Student: The target is a bacterial transcription activator effector binding domain-containing protein from Gammaproteobacteria: MELKTTHVGKVLTIERYLSIPEVGPESIVCCAKAYDTAKSLGLSIEGPWHFISFGIPRDTKTQFQVKFCLPVSGTSNELQSQDIKFEFLGPFYCASRNFQGNLNQLFELGYKPLVEEINNLNSTYTGESREVYHAWEGPESESNIVEIQFGLFRE

The starting nanobody, numbered sequentially, is: EVQLVESGGGLVQAGGSLRLSCAASGFTVSYLLATWYRQAPGKEREWVAAILWDGNLDYADSVKGRFTISRDNSKNTVYLQMNSLKPEDTAVYYCNVQPAGFGGGALEYWGQGTQVTVSS

Predicted starting complex, target first:
Amino acid sequence: MELKTTHVGKVLTIERYLSIPEVGPESIVCCAKAYDTAKSLGLSIEGPWHFISFGIPRDTKTQFQVKFCLPVSGTSNELQSQDIKFEFLGPFYCASRNFQGNLNQLFELGYKPLVEEINNLNSTYTGESREVYHAWEGPESESNIVEIQFGLFRE
Amino acid sequence: EVQLVESGGGLVQAGGSLRLSCAASGFTVSYLLATWYRQAPGKEREWVAAILWDGNLDYADSVKGRFTISRDNSKNTVYLQMNSLKPEDTAVYYCNVQPAGFGGGALEYWGQGTQVTVSS
Repeated sequence: MELKTTHVGKVLTIERYLSIPEVGPESIVCCAKAYDTAKSLGLSIEGPWHFISFGIPRDTKTQFQVKFCLPVSGTSNELQSQDIKFEFLGPFYCASRNFQGNLNQLFELGYKPLVEEINNLNSTYTGESREVYHAWEGPESESNIVEIQFGLFRE
Repeated sequence: EVQLVESGGGLVQAGGSLRLSCAASGFTVSYLLATWYRQAPGKEREWVAAILWDGNLDYADSVKGRFTISRDNSKNTVYLQMNSLKPEDTAVYYCNVQPAGFGGGALEYWGQGTQVTVSS
């Protein structure tokens, strides 16, 4: 576990309200749309995908806020889309854990250890969490690198 | 490659039981979002039951108390136990898995489906 403040900066963002089973399929559509928009505007892609969630439920029916964020640089322009916007992601204080490997181990070797370490702190969750996809080669690859971040209030 | 194979479907009388299996190859099911869906002729696909990465279970209201989702990690298989079957349960049943936690699997995998027919 690492306690840190991240500074992502300018992103191209698509926002959705989704249930847990809807996130995977919808992320494919949203990532393609954001990537195509960045290319059509001549933007440079500056970092990995950030999937940002607020208030993840423990059921399959409750919808929650999800943002699919692509870090970019370049001249800011007004977008013609109602669906995509520029956003600035400011300082984010979080507990972080990197996971490398097959995604079928992400919960046991990523999420579970991180939550257990946070529970040993006198810290309060903000309700914002992020998955940062540093490397992605498909769910079965041993070379995936996903960073899990849970937002915390400063003590 | 990841493959999902459903089995256990068939013809059964109302009030009867079936157990569907979703056998996975090419990965381990222990830490997946696993979902059963069904689709009756001429209808949209409906989700039925799910088991989340942390083991929490969720069911559609129409099947609560009659269906039970489970998994057996030693057999790399997800199950759907269907009791007190009704004619309206007639559908092709599909297994779906997402191999990562929240958002991590921009991919999902589908099985081929298994037919369940409940006669009155």

Tutor: All structures and mutation effects here are computed predictions, not measurements.

Student: What does P99V do? This CDR3 proline grazes target L103 and N104.

Tutor: Predicted affinity is essentially unchanged, so proline stays. Valine packs against target L103, but neighbouring CDR3 contacts slip, perhaps cancelling the benefit.

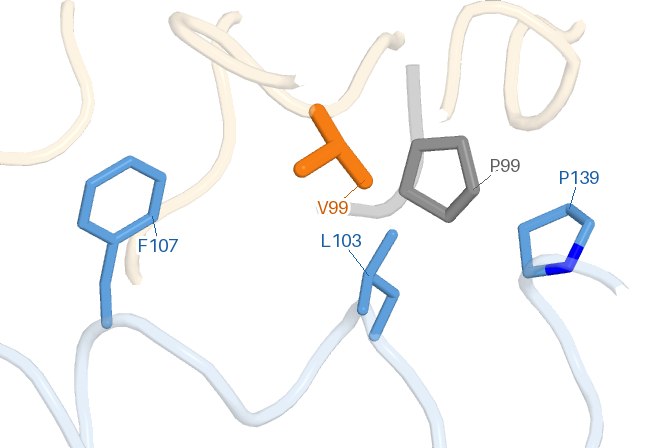
P99V near target L103, F107 and P139, with the old side chain gray, the new one orange and target residues blue. Only one of the repeated predictions is pictured each time, with dashes for its possible hydrogen bonds; some don't hold up in repeat predictions, and the text doesn't count them.

Student: And F102R/G104N/A106G in CDR3? F102 rests on target V23, S53 and I56, G104's backbone hydrogen-bonds to target Y133, and A106 hardly makes contact.

Tutor: A large predicted gain makes this the working design. R102 forms a salt bridge with target E131 and hydrogen bonds to S53, Y111 and S129, while positions 104 and 106 make only light contact. Arginine plausibly satisfies polar groups that phenylalanine cannot, though the mutations aren't separated.

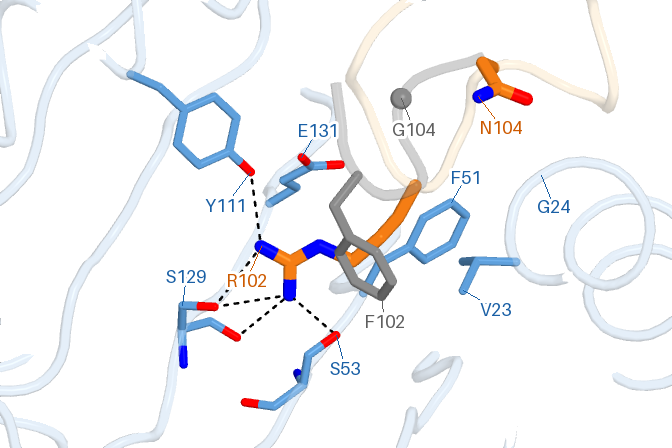
F102R/G104N near target V23, F51, S53, Y111, S129 and E131.

Student: What about Y31G? This CDR1 tyrosine lies against target F107, E108 and K112.

Tutor: It ranks better and is kept. The glycine backbone and binder S30 both hydrogen-bond to target E108, suggesting that removing the ring lets the loop settle closer.

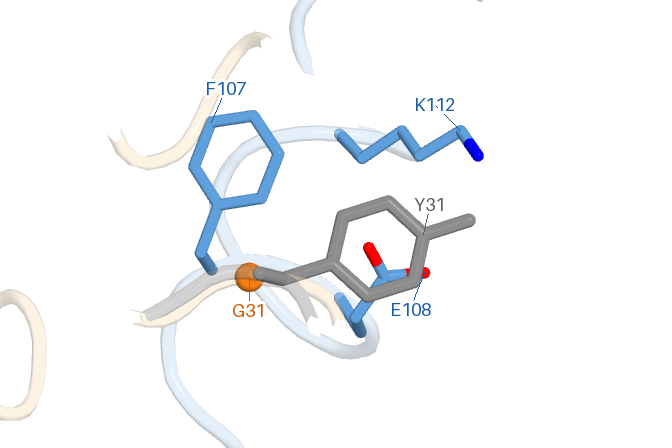
Y31G beside target F107, E108 and K112.

Student: And S30N/G31A/L33Q? S30 and G31 hold target E108, while L33 touches target T60.

Tutor: Predicted affinity falls sharply, and no reliable binding arrangement emerges. Disturbing the close approach to E108 could explain it, but any of these mutations might be responsible.

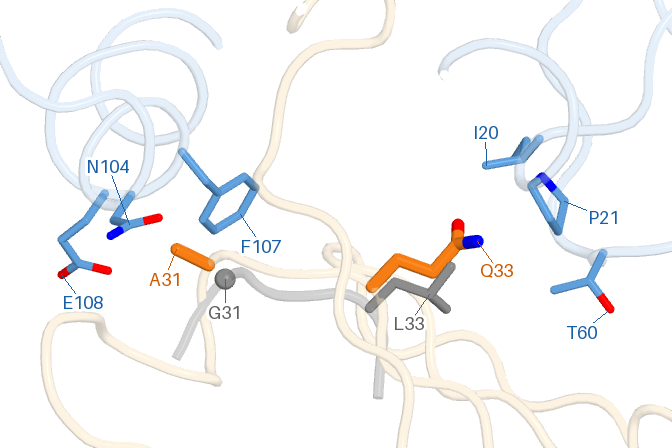
L33Q and G31A near target I20, T60, F107 and E108.

Student: What about G106D? The glycine just brushes target G24 and P25.

Tutor: It is predicted to bind more weakly. Aspartate meets target I28, a hydrophobic neighbour that probably compensates poorly for the water a carboxylate must shed.

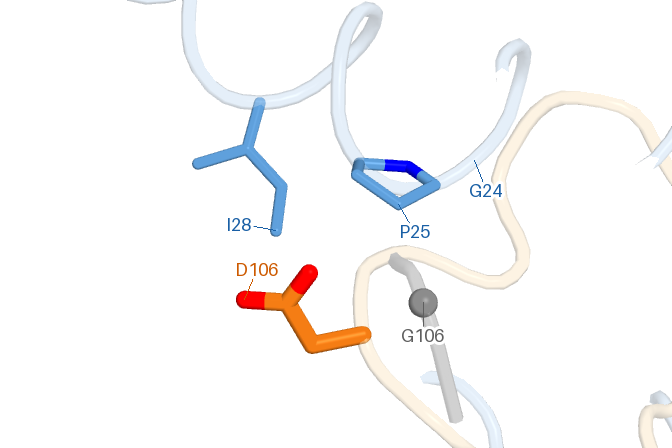
G106D beside target G24, P25 and I28.

Student: And D54W/N56D/L107F? In CDR2, D54 pairs with target R58 and touches target F107, while N56 hydrogen-bonds to R58's backbone. Binder L107 contacts target P139 and E140.

Tutor: Predicted affinity rises, and this becomes the working design. W54 covers target F107, K112 and V115, D56 takes over the salt bridge to R58, and binder F107 keeps leucine's partners. The combination seems to add hydrophobic contact without sacrificing the charge pair.

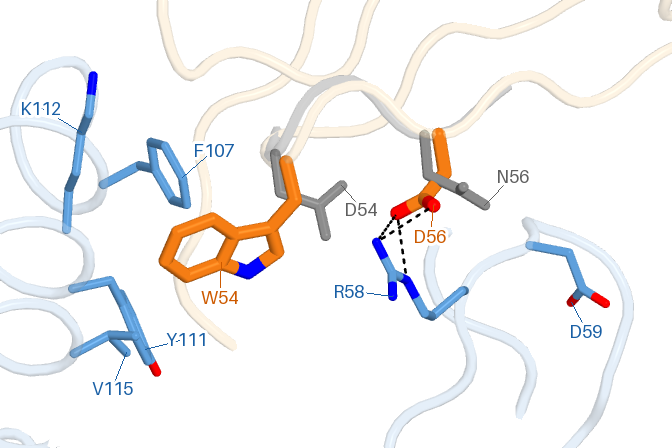
D54W/N56D near target R58, F107, K112 and V115.

Student: What does D58R do? Binder D58 hydrogen-bonds to target T60 and pairs with K61, but sits near the like-charged D59.

Tutor: It brings a large predicted loss, with no dependable pose. Arginine likely forfeits those bonds and puts positive charge near target K61.

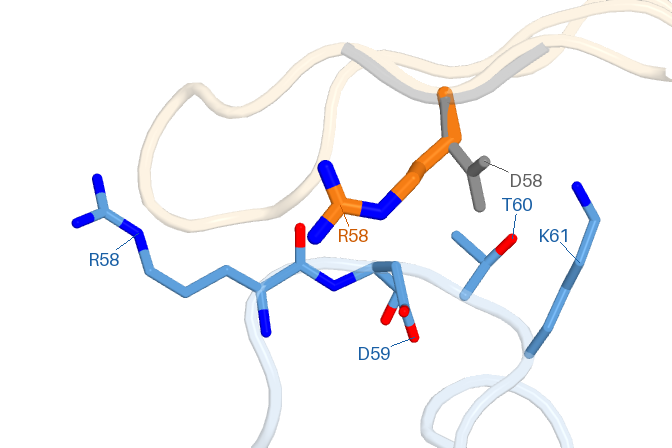
D58R laid onto the earlier pose, beside target R58, D59, T60 and K61.

Student: And F27L/L52I/Y109F? F27 skims target N104, L52 lies along target R58, D59 and T60, and Y109 hydrogen-bonds to target N104 and E140.

Tutor: This mutant ranks worse. L27 has no steady contact, I52 retains only R58, and F109 lacks the hydroxyl for those hydrogen bonds. Each loss may contribute.

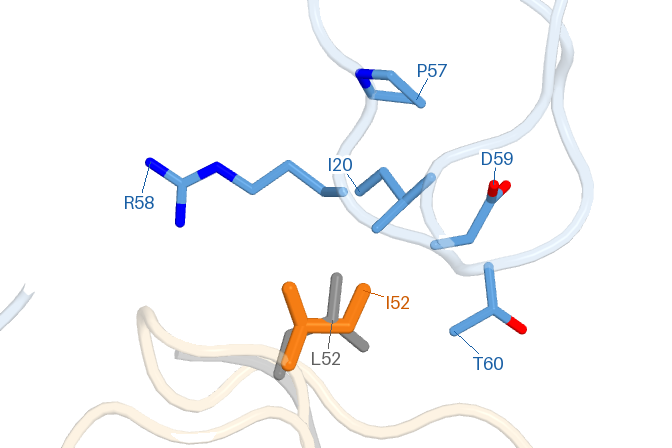
L52I beside target R58, D59 and T60.

Student: What about G31D/D58N/G101L? G31 bonds to target E108, D58 holds target T60 and K61, and G101 lightly touches target L106, E131 and Y133.

Tutor: Predicted affinity is far lower, and the pose is uncertain. D31 could repel E108, N58 cannot form a salt bridge, and L101 may crowd its neighbours.

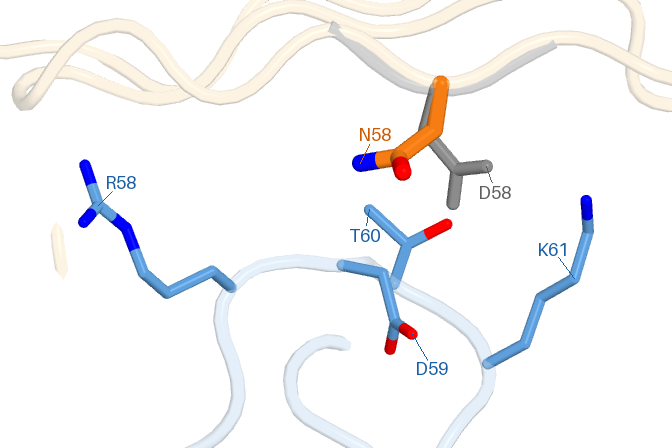
D58N laid onto the earlier pose, near target D59, T60 and K61.

Student: And L33M/D56T/D58Q? L33 grazes target I20 and T60, while the aspartates pair with target R58 and K61.

Tutor: It ranks far worse, without a trustworthy complex. Removing the negative charges that face this basic target loop is a plausible cause.

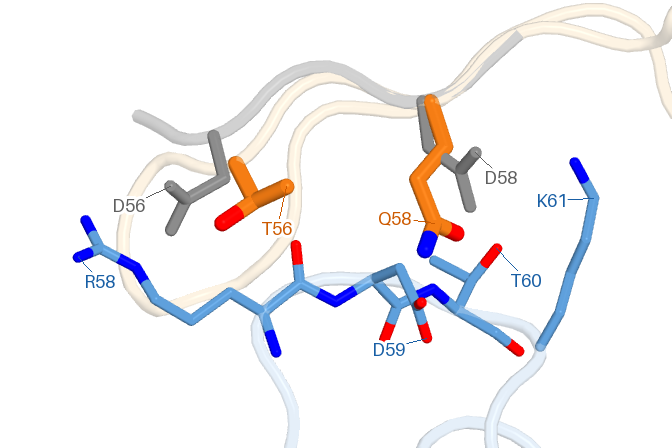
D58Q and D56T laid onto the earlier pose, near target R58, T60 and K61.

Student: What about D58T/A100Y/Y109N? D58 grips target T60 and K61, A100 skims target L103, L106, F107 and Y111, and Y109 bonds to target N104 and E140.

Tutor: The predicted loss is large. Y100 does pack against target F107 and Y111, but T58 only brushes target R58, and N109 has no steady partner. The lost polar contacts probably outweigh the added packing.

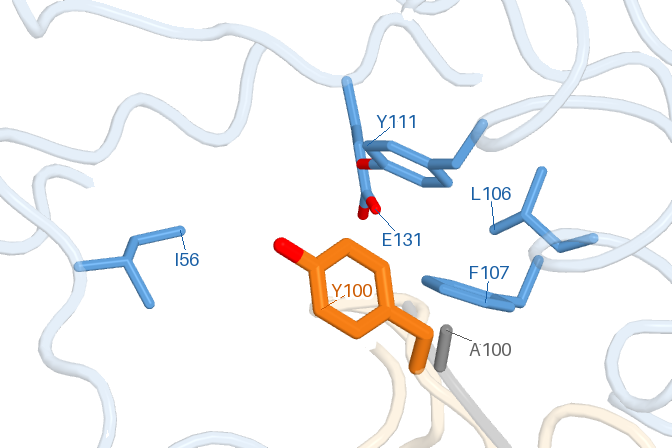
A100Y near target L106, F107 and Y111.

Student: And G31N/D56N/G106A? G31 bonds to target E108, D56 pairs with target R58, and G106 brushes target G24 and P25.

Tutor: It is predicted to bind far more weakly, with no convincing pose. Earlier designs accommodated N56 and A106, so suspicion falls on N31, though it isn't isolated.

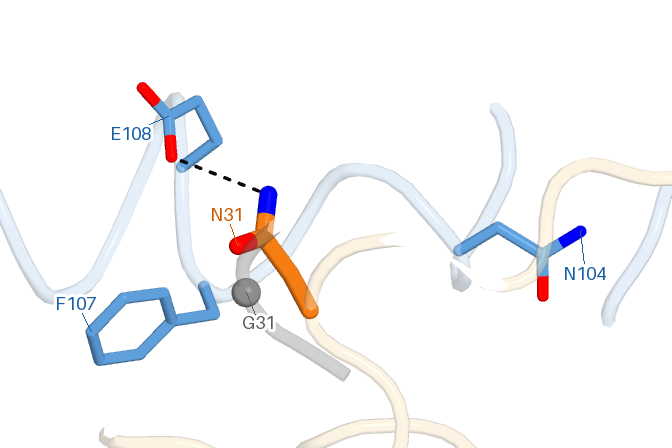
G31N near target N104, F107 and E108.

Student: What does D58K do to the position that holds target T60 and K61?

Tutor: Predicted affinity falls steeply, and no reliable pose remains. Together with the arginine and neutral replacements, this suggests that the short, negative side chain matters despite nearby target D59.

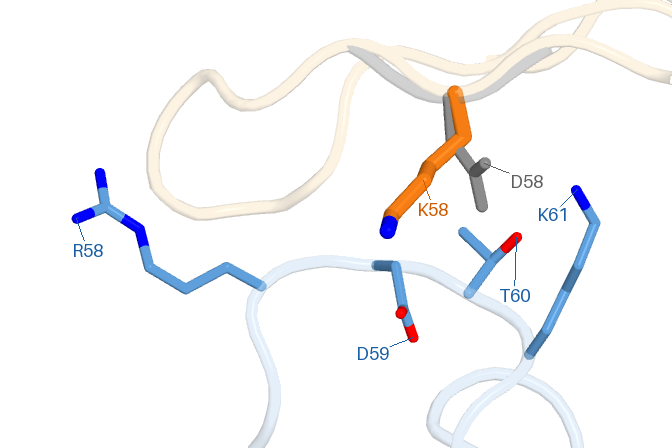
D58K laid onto the earlier pose, beside target D59, T60 and K61.

Student: And G31H/L52H/G103W? The glycine backbones bond to target E108 and Y133 respectively, and L52 lines target R58 through T60.

Tutor: This ranks much worse, and its placement is unresolved. Rings replacing closely fitted glycines may clash, but no single mutation can be blamed.

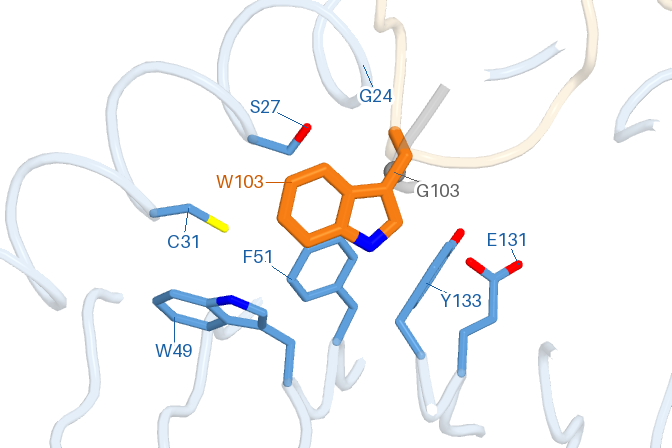
G103W laid onto the earlier pose, near target F51, E131 and Y133.

Student: What about G31M/L33S/Y109I? G31 bonds to target E108, L33 grazes target I20 and T60, and Y109 bonds to target N104 and E140.

Tutor: Predicted affinity is much lower, with no credible arrangement. Isoleucine cannot make tyrosine's hydrogen bonds, and methionine may displace CDR1. Still, the starting design accommodated Y31, so bulk alone is an incomplete explanation.

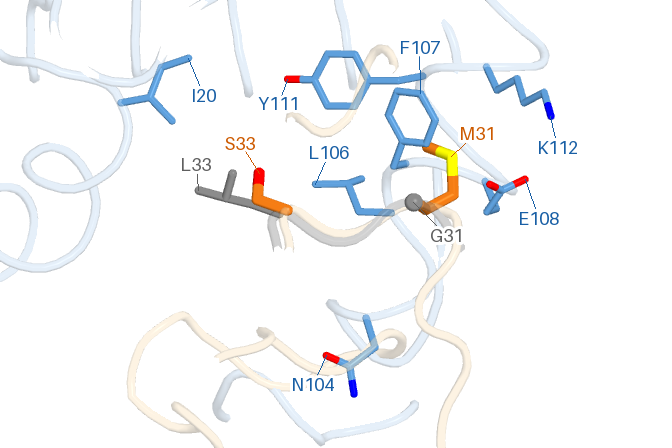
G31M/L33S laid onto the earlier pose, near target I20, F107 and E108.

Student: And G105L? This glycine lightly touches target G24, P25, S27 and I28.

Tutor: It gives a predicted loss. Leucine packs against target S27, I28 and W136, but backbone hydrogen bonds from binder R102 to target S27 and binder Y59 to target K61 disappear. The added bulk may shift the nanobody's seating.

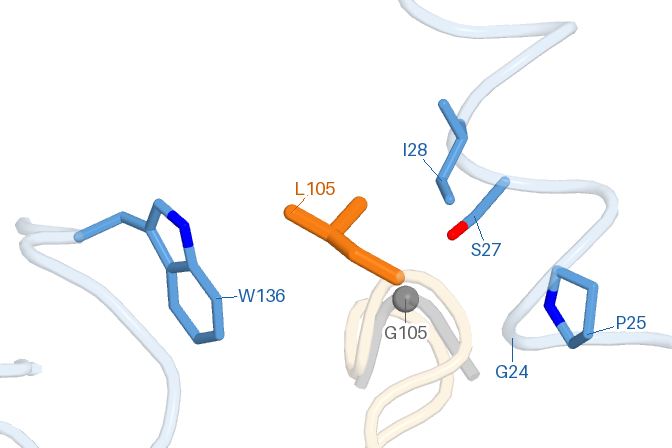
G105L beside target S27, I28 and W136.

Student: What about S30Q/R102K/G103N? S30 bonds to target E108, R102 engages target S53, Y111, S129 and E131, and G103 bonds to target Y133.

Tutor: Predicted affinity is lower. Q30 keeps its bond and N103 adds packing, but binder G31 loses its bond to E108. K102 preserves the salt bridge without bonding to Y111 or S129, hinting that arginine's branched tip offers more than charge.

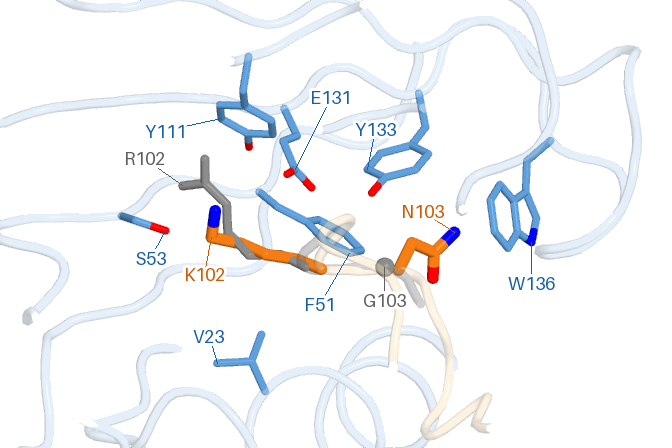
R102K/G103N near target F51, S53, Y111, E131 and Y133.

Student: Which design ranks best overall?

Tutor: The one carrying Y31G/D54W/N56D/F102R/G104N/A106G/L107F, which ranks far better than the start and has a confidently predicted interface: EVQLVESGGGLVQAGGSLRLSCAASGFTVSGLLATWYRQAPGKEREWVAAILWWGDLDYADSVKGRFTISRDNSKNTVYLQMNSLKPEDTAVYYCNVQPAGRGNGGFEYWGQGTQVTVSS

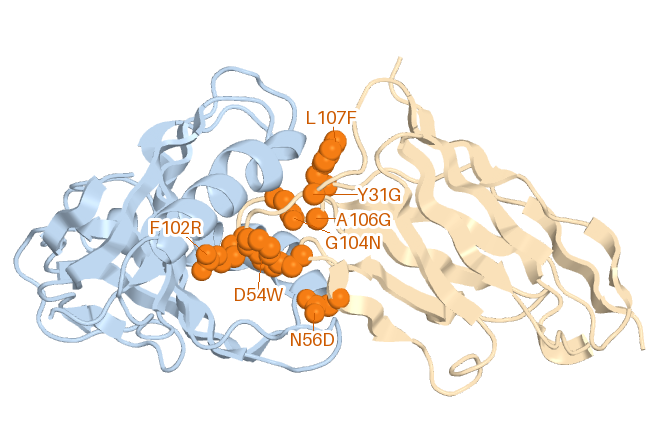
The final complex, with the target pale blue, the binder pale orange and side chains that differ from the start as orange spheres.

Student: What does this target want from a binder?

Tutor: The predictions favor arginine at binder 102, reaching target E131 and its polar neighbours, and aspartates at 56 and 58, facing target R58, T60 and K61. They favor tryptophan at 54 over target F107 and V115, leucine at 52 along the basic loop, glycine at 31 for approaching target E108, and tyrosine at 109 for bonding to target N104 and E140.

They disfavor positive charge at binder 58, leucine at 105 and aspartate at 106. Single mutations support those warnings and the choice of G31, while the other preferences rest on combined mutations and are less certain.